# Designing a minibinder against a YolD-like protein

This site, on a YolD-like family protein from Halanaerobiaceae, mixes two kinds of chemistry. Acidic and basic side chains sit among leucines and isoleucines on a helical surface, beside a hydrophobic C-terminal strand. A binder has to cover the nonpolar groups while accommodating the charges between them.

Target sequence: MLKDRGNKKWTGLMLTEHRKALRKIWEHRNDIDKPVLDEQQLERLDILIKEAIRDQFKVKMVYYDQRRLYELEGKVSIKGSSLYLDNKSLDKDNIIDLVLI

Starting binder, 93 residues: DNYFDLELLKRRDFTLEVDGRKYPIDIRVYRRGDRLYVLINIRPEEGEPVSMLPSRNQTANYKALPFEFTFKGHILEVRDKKSGEVYVLDLNQ

Predicted structure:
Amino acid sequence: MLKDRGNKKWTGLMLTEHRKALRKIWEHRNDIDKPVLDEQQLERLDILIKEAIRDQFKVKMVYYDQRRLYELEGKVSIKGSSLYLDNKSLDKDNIIDLVLI
Amino acid sequence: DNYFDLELLKRRDFTLEVDGRKYPIDIRVYRRGDRLYVLINIRPEEGEPVSMLPSRNQTANYKALPFEFTFKGHILEVRDKKSGEVYVLDLNQ
Repeated sequence: MLKDRGNKKWTGLMLTEHRKALRKIWEHRNDIDKPVLDEQQLERLDILIKEAIRDQFKVKMVYYDQRRLYELEGKVSIKGSSLYLDNKSLDKDNIIDLVLI
Repeated sequence: DNYFDLELLKRRDFTLEVDGRKYPIDIRVYRRGDRLYVLINIRPEEGEPVSMLPSRNQTANYKALPFEFTFKGHILEVRDKKSGEVYVLDLNQ
């Protein structure tokens, strides 16, 4: 447990590694772990993706990238073996939620 | 995965109006192998769209919706939460 500090002034001897650790915590303060989906959620996403491609629906999607969640919109397609949202390559395993719009 | 392993068997659409708001509902029944799936898409003019795959013999009650879905065998019921009206879809027809 850290000591109670009535004086917040450092003595001017701050280790470089301590300062780097504090910055790293601040820079990653909003990071999250990748959400884990159960079988039913994965099956729902698979069906929705296939339907969106078949009938060319526009979708709203929650996408996990680099420890953050993003809300994206566009049309899903397959080019070769790769999945795309508009012209952006996607990793299917990073799609967390999807709805047809 | 077989991208084309879904066979569309039936599609129904209709619009429910609750408190002056319109909820276009699109229901699709698929076969994948020996299993059936019901996909329900709701795309209101205002509010968030909903896409759901209800479990058989359970009520799908999405908390933001003014209605609920019950899947009983081959029957899908859509219940208006306020009026109590029920719309019935026979998934085998």

All structures and binding outcomes here are computed, not measured. Each trial is compared with the parent, meaning the best design up to that point.

## 1. V18S

With the parent as the baseline, V18S leaves predicted affinity about level. Neither side chain at this first-strand position touches the target steadily. Binder Y30 loses its packing against target E51, and binder P49 against target V99, at no evident cost.

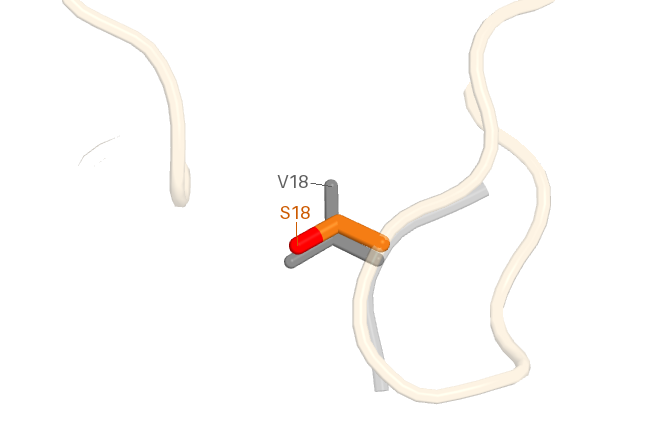
V18S, with no target residue near enough to draw; close-ups show old side chains in gray, new ones in orange and target residues in blue. Each close-up shows one of several predicted models, with close polar atoms joined by dashes; only those that persist from model to model count as bonds in the text.

## 2. L39W, R43I, P49M

Following L39W, R43I and P49M, the target is predicted to be bound far more weakly. In the parent, L39 rests on target L48 and E51, R43 on target F57 and I101, and P49 on target V99 and I101. The variant has no reliable pose, so the damage cannot be localized.

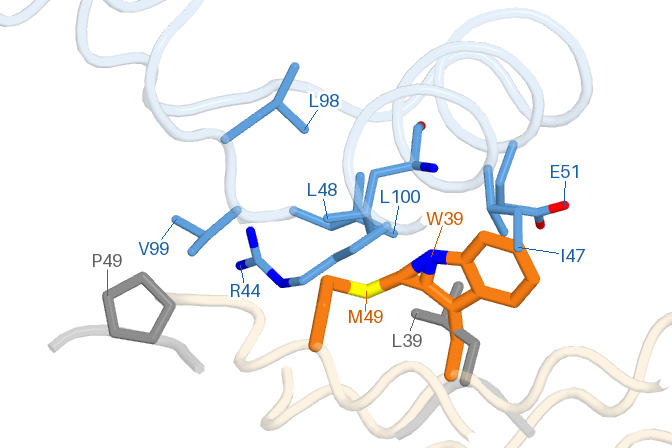
L39W and P49M laid onto the parent's pose, with target L48, E51 and V99.

## 3. P54L, S55P, V88T

No effect on affinity is expected from P54L, S55P and V88T together. Only binder S55 reaches the target, grazing Q40, and none of the replacements makes a lasting contact.

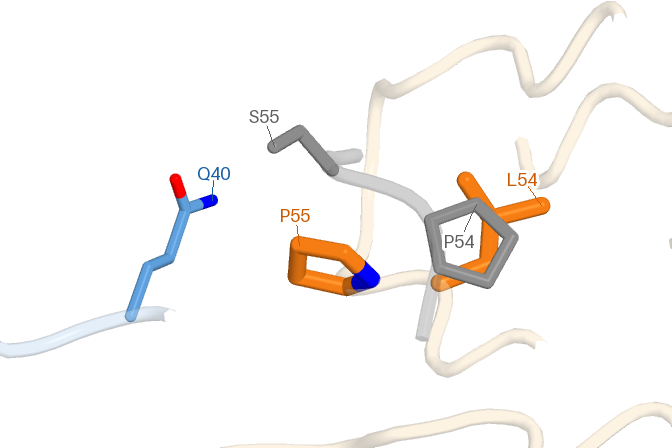
S55P and P54L near target Q40.

## 4. K63E

Per the model, binding after K63E moves neither up nor down. Neither residue engages the target steadily from this loop, which probably explains why reversing the charge is tolerated.

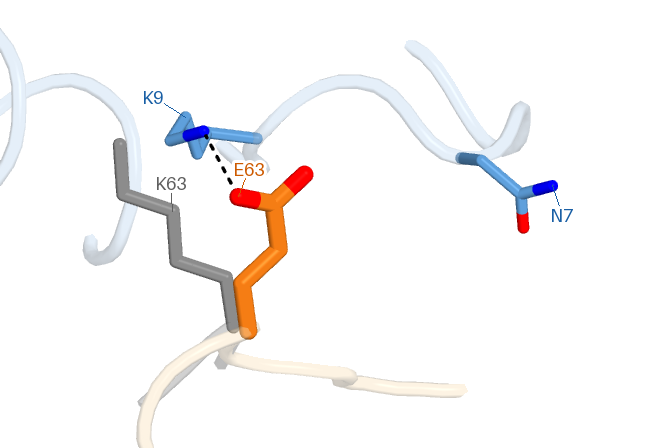
K63E near target N7 and K9, with the old binder laid onto the new pose.

## 5. L53R

Introducing L53R roughly preserves predicted affinity. Leucine lies against target R44 and I47; arginine keeps R44, gives up I47 and forms a salt bridge with target E43. Binder N41 also gains a hydrogen bond to target E51. The polar gains may simply offset the lost packing.

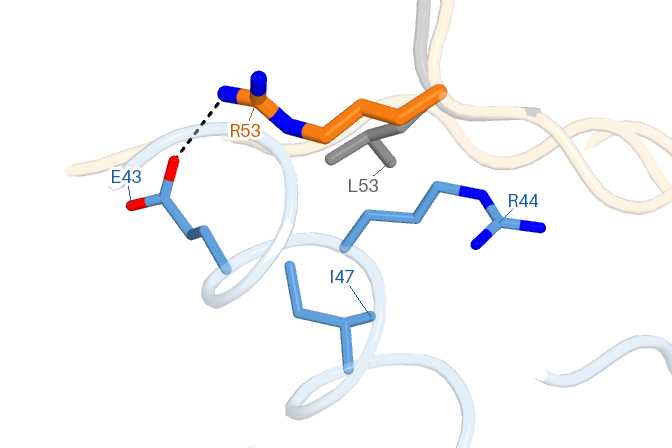
L53R with target E43, R44 and I47.

## 6. R43K, S51D, S55E

R43K, S51D and S55E are together predicted to be unfavorable for binding, and no dependable pose emerges. The parent's S51, on strand 4, nestles against target L48 and V99, hydrogen-bonds to the target L100 backbone and makes a backbone hydrogen bond to target R44. A carboxylate may be costly in such nonpolar surroundings, but the other substitutions could contribute.

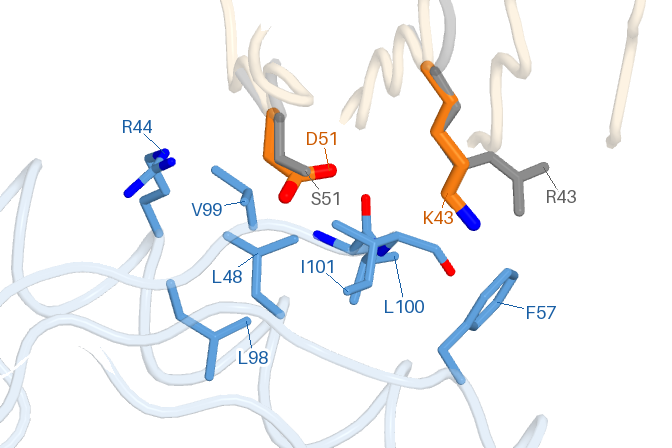
S51D and R43K laid onto the parent's pose, with target L48, F57, V99 and L100.

## 7. L6I, R28K, R32Y

Against the parent, L6I, R28K and R32Y sharply lower predicted affinity, leaving the pose uncertain. Binder L6 normally covers target I47 and K50, R28 pairs with target E51 and D55, and R32 with target D46. Disturbing hydrophobic packing and salt bridges at once may be too much for this helix face.

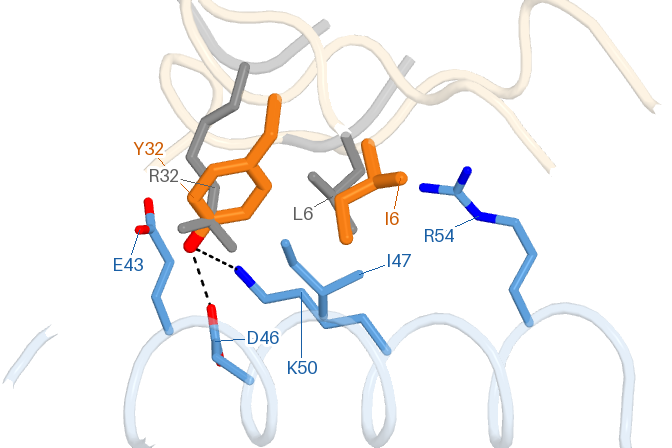
R32Y and L6I with target D46, I47 and K50.

## 8. S51T

Following S51T, weaker binding is predicted, with no trustworthy pose. Threonine keeps the hydroxyl but adds a methyl on the beta carbon. Branching so near the backbone plausibly crowds target L48 and V99 or misaligns the hydrogen bond to target L100.

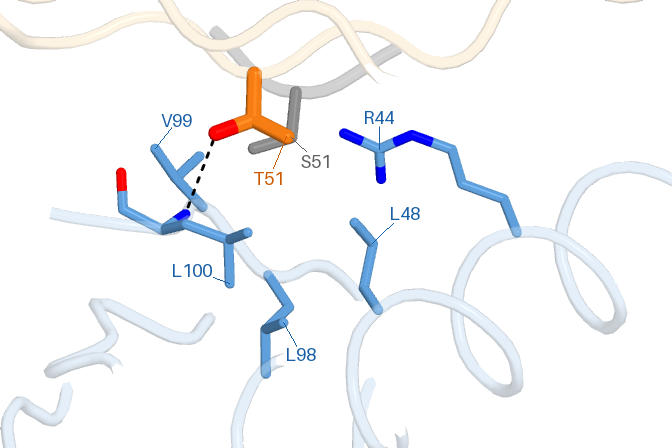
S51T with target R44, L48, V99 and L100.

## 9. P49V

The expected effect of P49V on affinity is strongly detrimental. Proline sits against target V99 and I101, whereas the valine variant cannot be placed with confidence. Both residues are nonpolar, so the ring's shape or its restraint of the loop probably matters. This position could also account for trial 2.

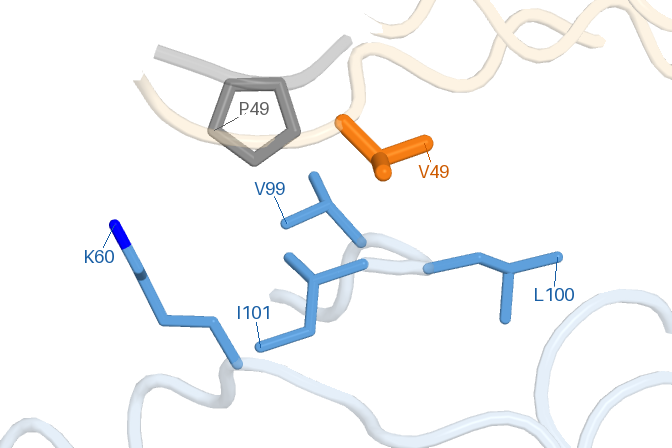
P49V laid onto the parent's pose, with target V99 and I101.

## 10. Y30L

Per the model, binding after Y30L moves sharply upward, and this variant becomes the parent. On strand 2, tyrosine contacts target I47 and E51 and hydrogen-bonds to E51; leucine keeps only the E51 packing. Elsewhere, binder L8 now meets target R54 and binder R11 pairs with target D55, although binder R28 comes near the like-charged target R54. The smaller side chain may let the neighboring binder surface settle against the helix.

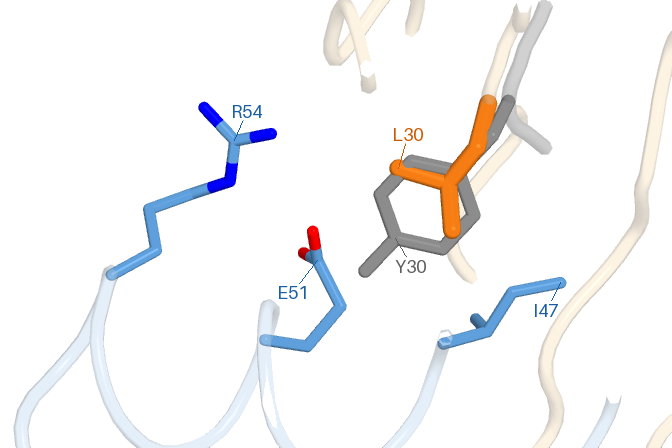
Y30L with target I47, E51 and R54.

## 11. L6F, R32S, T59D

Introducing L6F, R32S and T59D lowers predicted affinity. Phenylalanine retains leucine's contacts, and position 59 stays clear of the target. Serine forfeits the salt bridge to target D46, making R32S the likeliest cause, even though it also removes a positive charge near target K50.

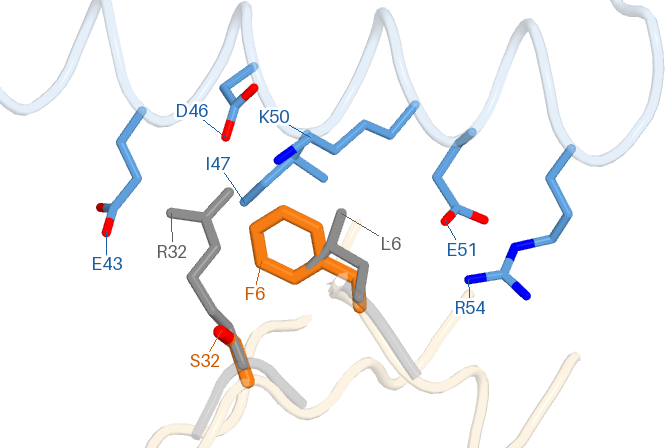
L6F and R32S with target D46, I47 and K50.

## 12. S51N

S51N is predicted to be neutral for binding. Asparagine preserves serine's hydrogen bonds and packing, and also leans on target L100, which binder N41 and R43 cease to touch. Set beside threonine, this suggests that a neutral polar residue can fit if its beta carbon is unbranched.

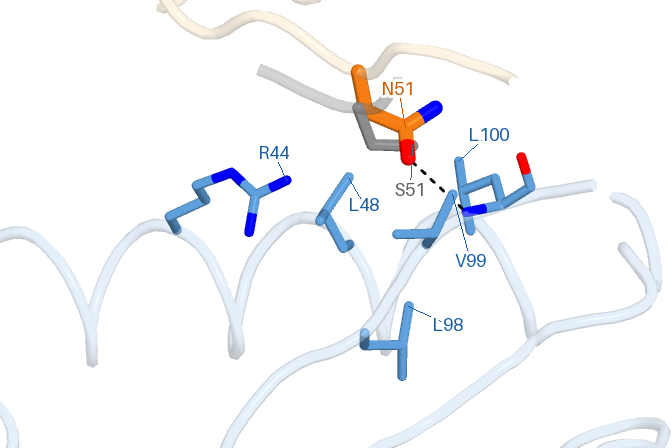
S51N with target R44, L48, V99 and L100.

## 13. S55P, E85K, V88T

Relative to the parent, S55P, E85K and V88T raise predicted affinity, and all three are carried forward. None of the new residues holds a target contact, so the contacts do not explain the gain. S55P and V88T also appear in the neutral trial 3, but with a different parent and companion, so E85K cannot be singled out.

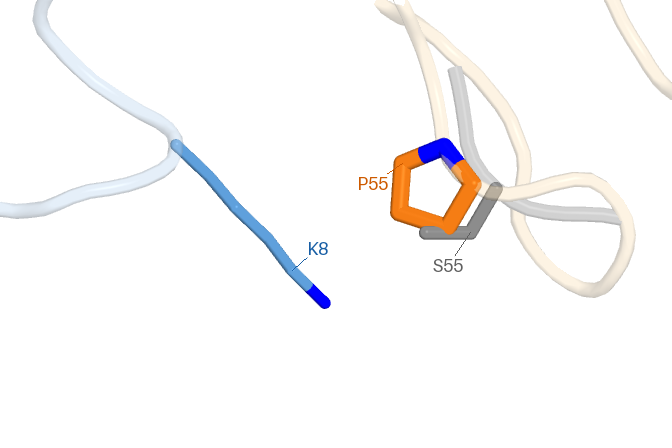
S55P near target K8, with the old binder laid onto the new pose.

## 14. R11Y, S51L, Q58E

Following R11Y, S51L and Q58E, much weaker binding is predicted, in a different pose. Tyrosine loses the salt bridge to target D55, and glutamate loses a glancing contact with target K8. Leucine, unable to make serine's side-chain hydrogen bond, ends up by target P35, V36 and Q41. Losing anchors at both 11 and 51 may explain the relocation.

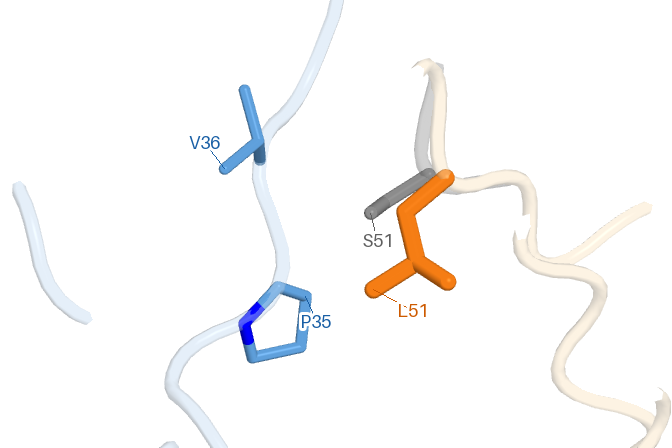
S51L with target P35 and V36, the old binder laid onto the new pose.

## 15. L6Y, N41F, V50Q

The expected effect of L6Y, N41F and V50Q is strongly detrimental. Tyrosine leaves target I47 and R54 and hydrogen-bonds to target E51. Phenylalanine adds packing on target L48, while glutamine just brushes target V99. Binder F4 gains helix contacts, but binder N2 loses its hydrogen bond to target K50, and Y3 leaves target I49 and L83. This N-terminal rearrangement may outweigh the additions.

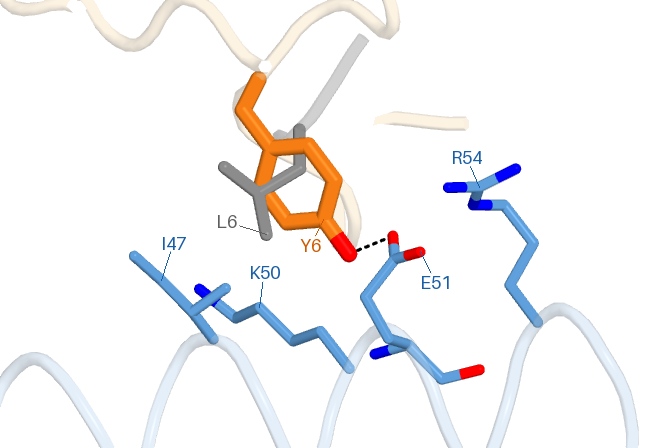
L6Y with target I47, K50, E51 and R54.

## 16. Y37W

Per the model, binding after Y37W moves downward. Tryptophan on strand 3 still covers target E43 and I47 but loses tyrosine's hydrogen bond to E43. Binder N2 and Y3 shed the same contacts as in trial 15, suggesting that the larger ring also unsettles the N-terminus.

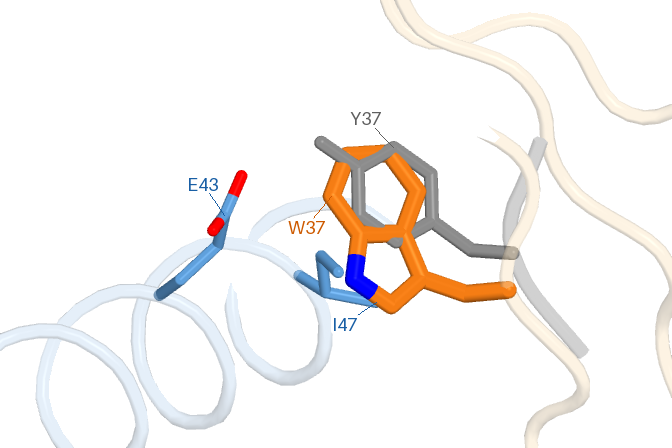
Y37W with target E43 and I47.

## 17. R28H, L39F, E48Y

Introducing R28H, L39F and E48Y greatly lowers predicted affinity and shifts the pose. Histidine keeps only a hydrogen bond to target E51, in place of salt bridges to E51 and D55 and packing on target F57. Tyrosine gives up glutamate's pairing with target R19 and K60. Phenylalanine additionally reaches target L100, apparently too little to compensate.

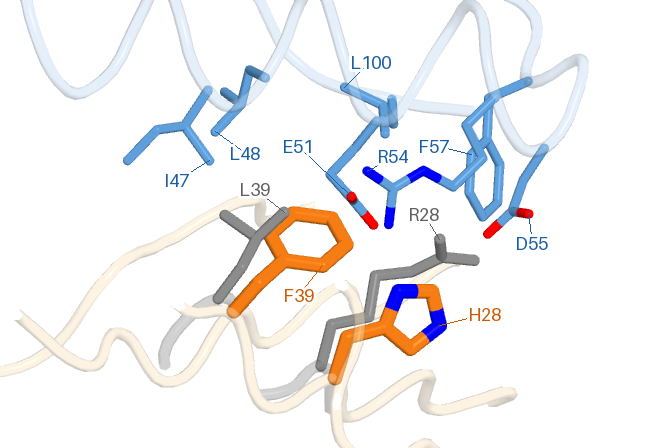
R28H and L39F with target L48, E51, D55, F57 and L100.

## 18. N2D, L8W, D26G

N2D, L8W and D26G are predicted to be unfavorable for binding. Position 2 loses its backbone hydrogen bond to target K50, and position 26 its faint contact with target F57. Tryptophan keeps target R54 and adds K50 and E51, but the pose shifts: binder F4 gains contacts while Y3 leaves target I49, I53 and I78. Displacing Y3 is a plausible cost.

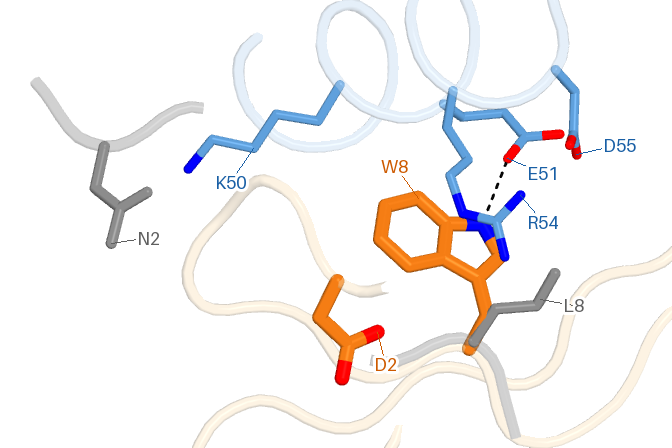
L8W and N2D with target K50, E51 and R54.

## The resulting design

The best design comes from trial 13 and carries Y30L, S55P, E85K and V88T. It is predicted to bind far better than the start, with a confidently modelled interface.

Final sequence: DNYFDLELLKRRDFTLEVDGRKYPIDIRVLRRGDRLYVLINIRPEEGEPVSMLPPRNQTANYKALPFEFTFKGHILEVRDKKSGKVYTLDLNQ

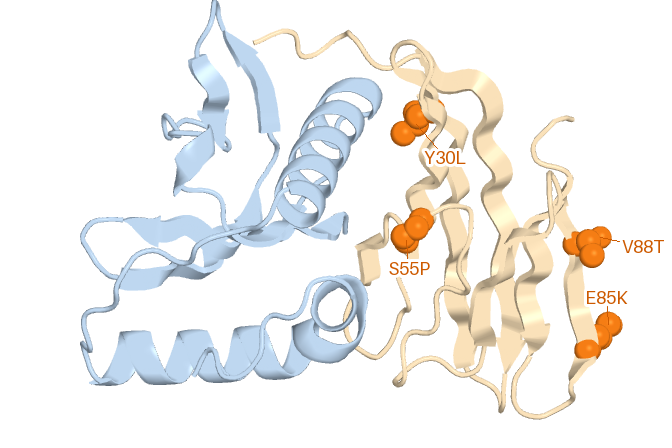
The final complex, with the target pale blue, the binder pale orange and side chains that differ from the start as orange spheres.

## What this target wants

Along the target helix, the predictions favor leucine over tyrosine at binder position 30, and tyrosine over tryptophan at 37, where it bonds to target E43. At the target's C-terminal strand, they favor proline at binder 49 and serine or asparagine at 51.

Evidence for the other contacts comes from combined substitutions and is less certain. It favors binder arginines at 11, 28 and 32 facing target D55, E51 and D46, and binder E48 facing target R19 and K60. It also favors keeping binder L6 and L39 on the helix, and Y3 against target I49, I53, I78 and L83.

The predictions argue against beta-branching at binder 49 or 51, giving up salt bridges, and adding aromatic bulk that displaces the binder's N-terminus.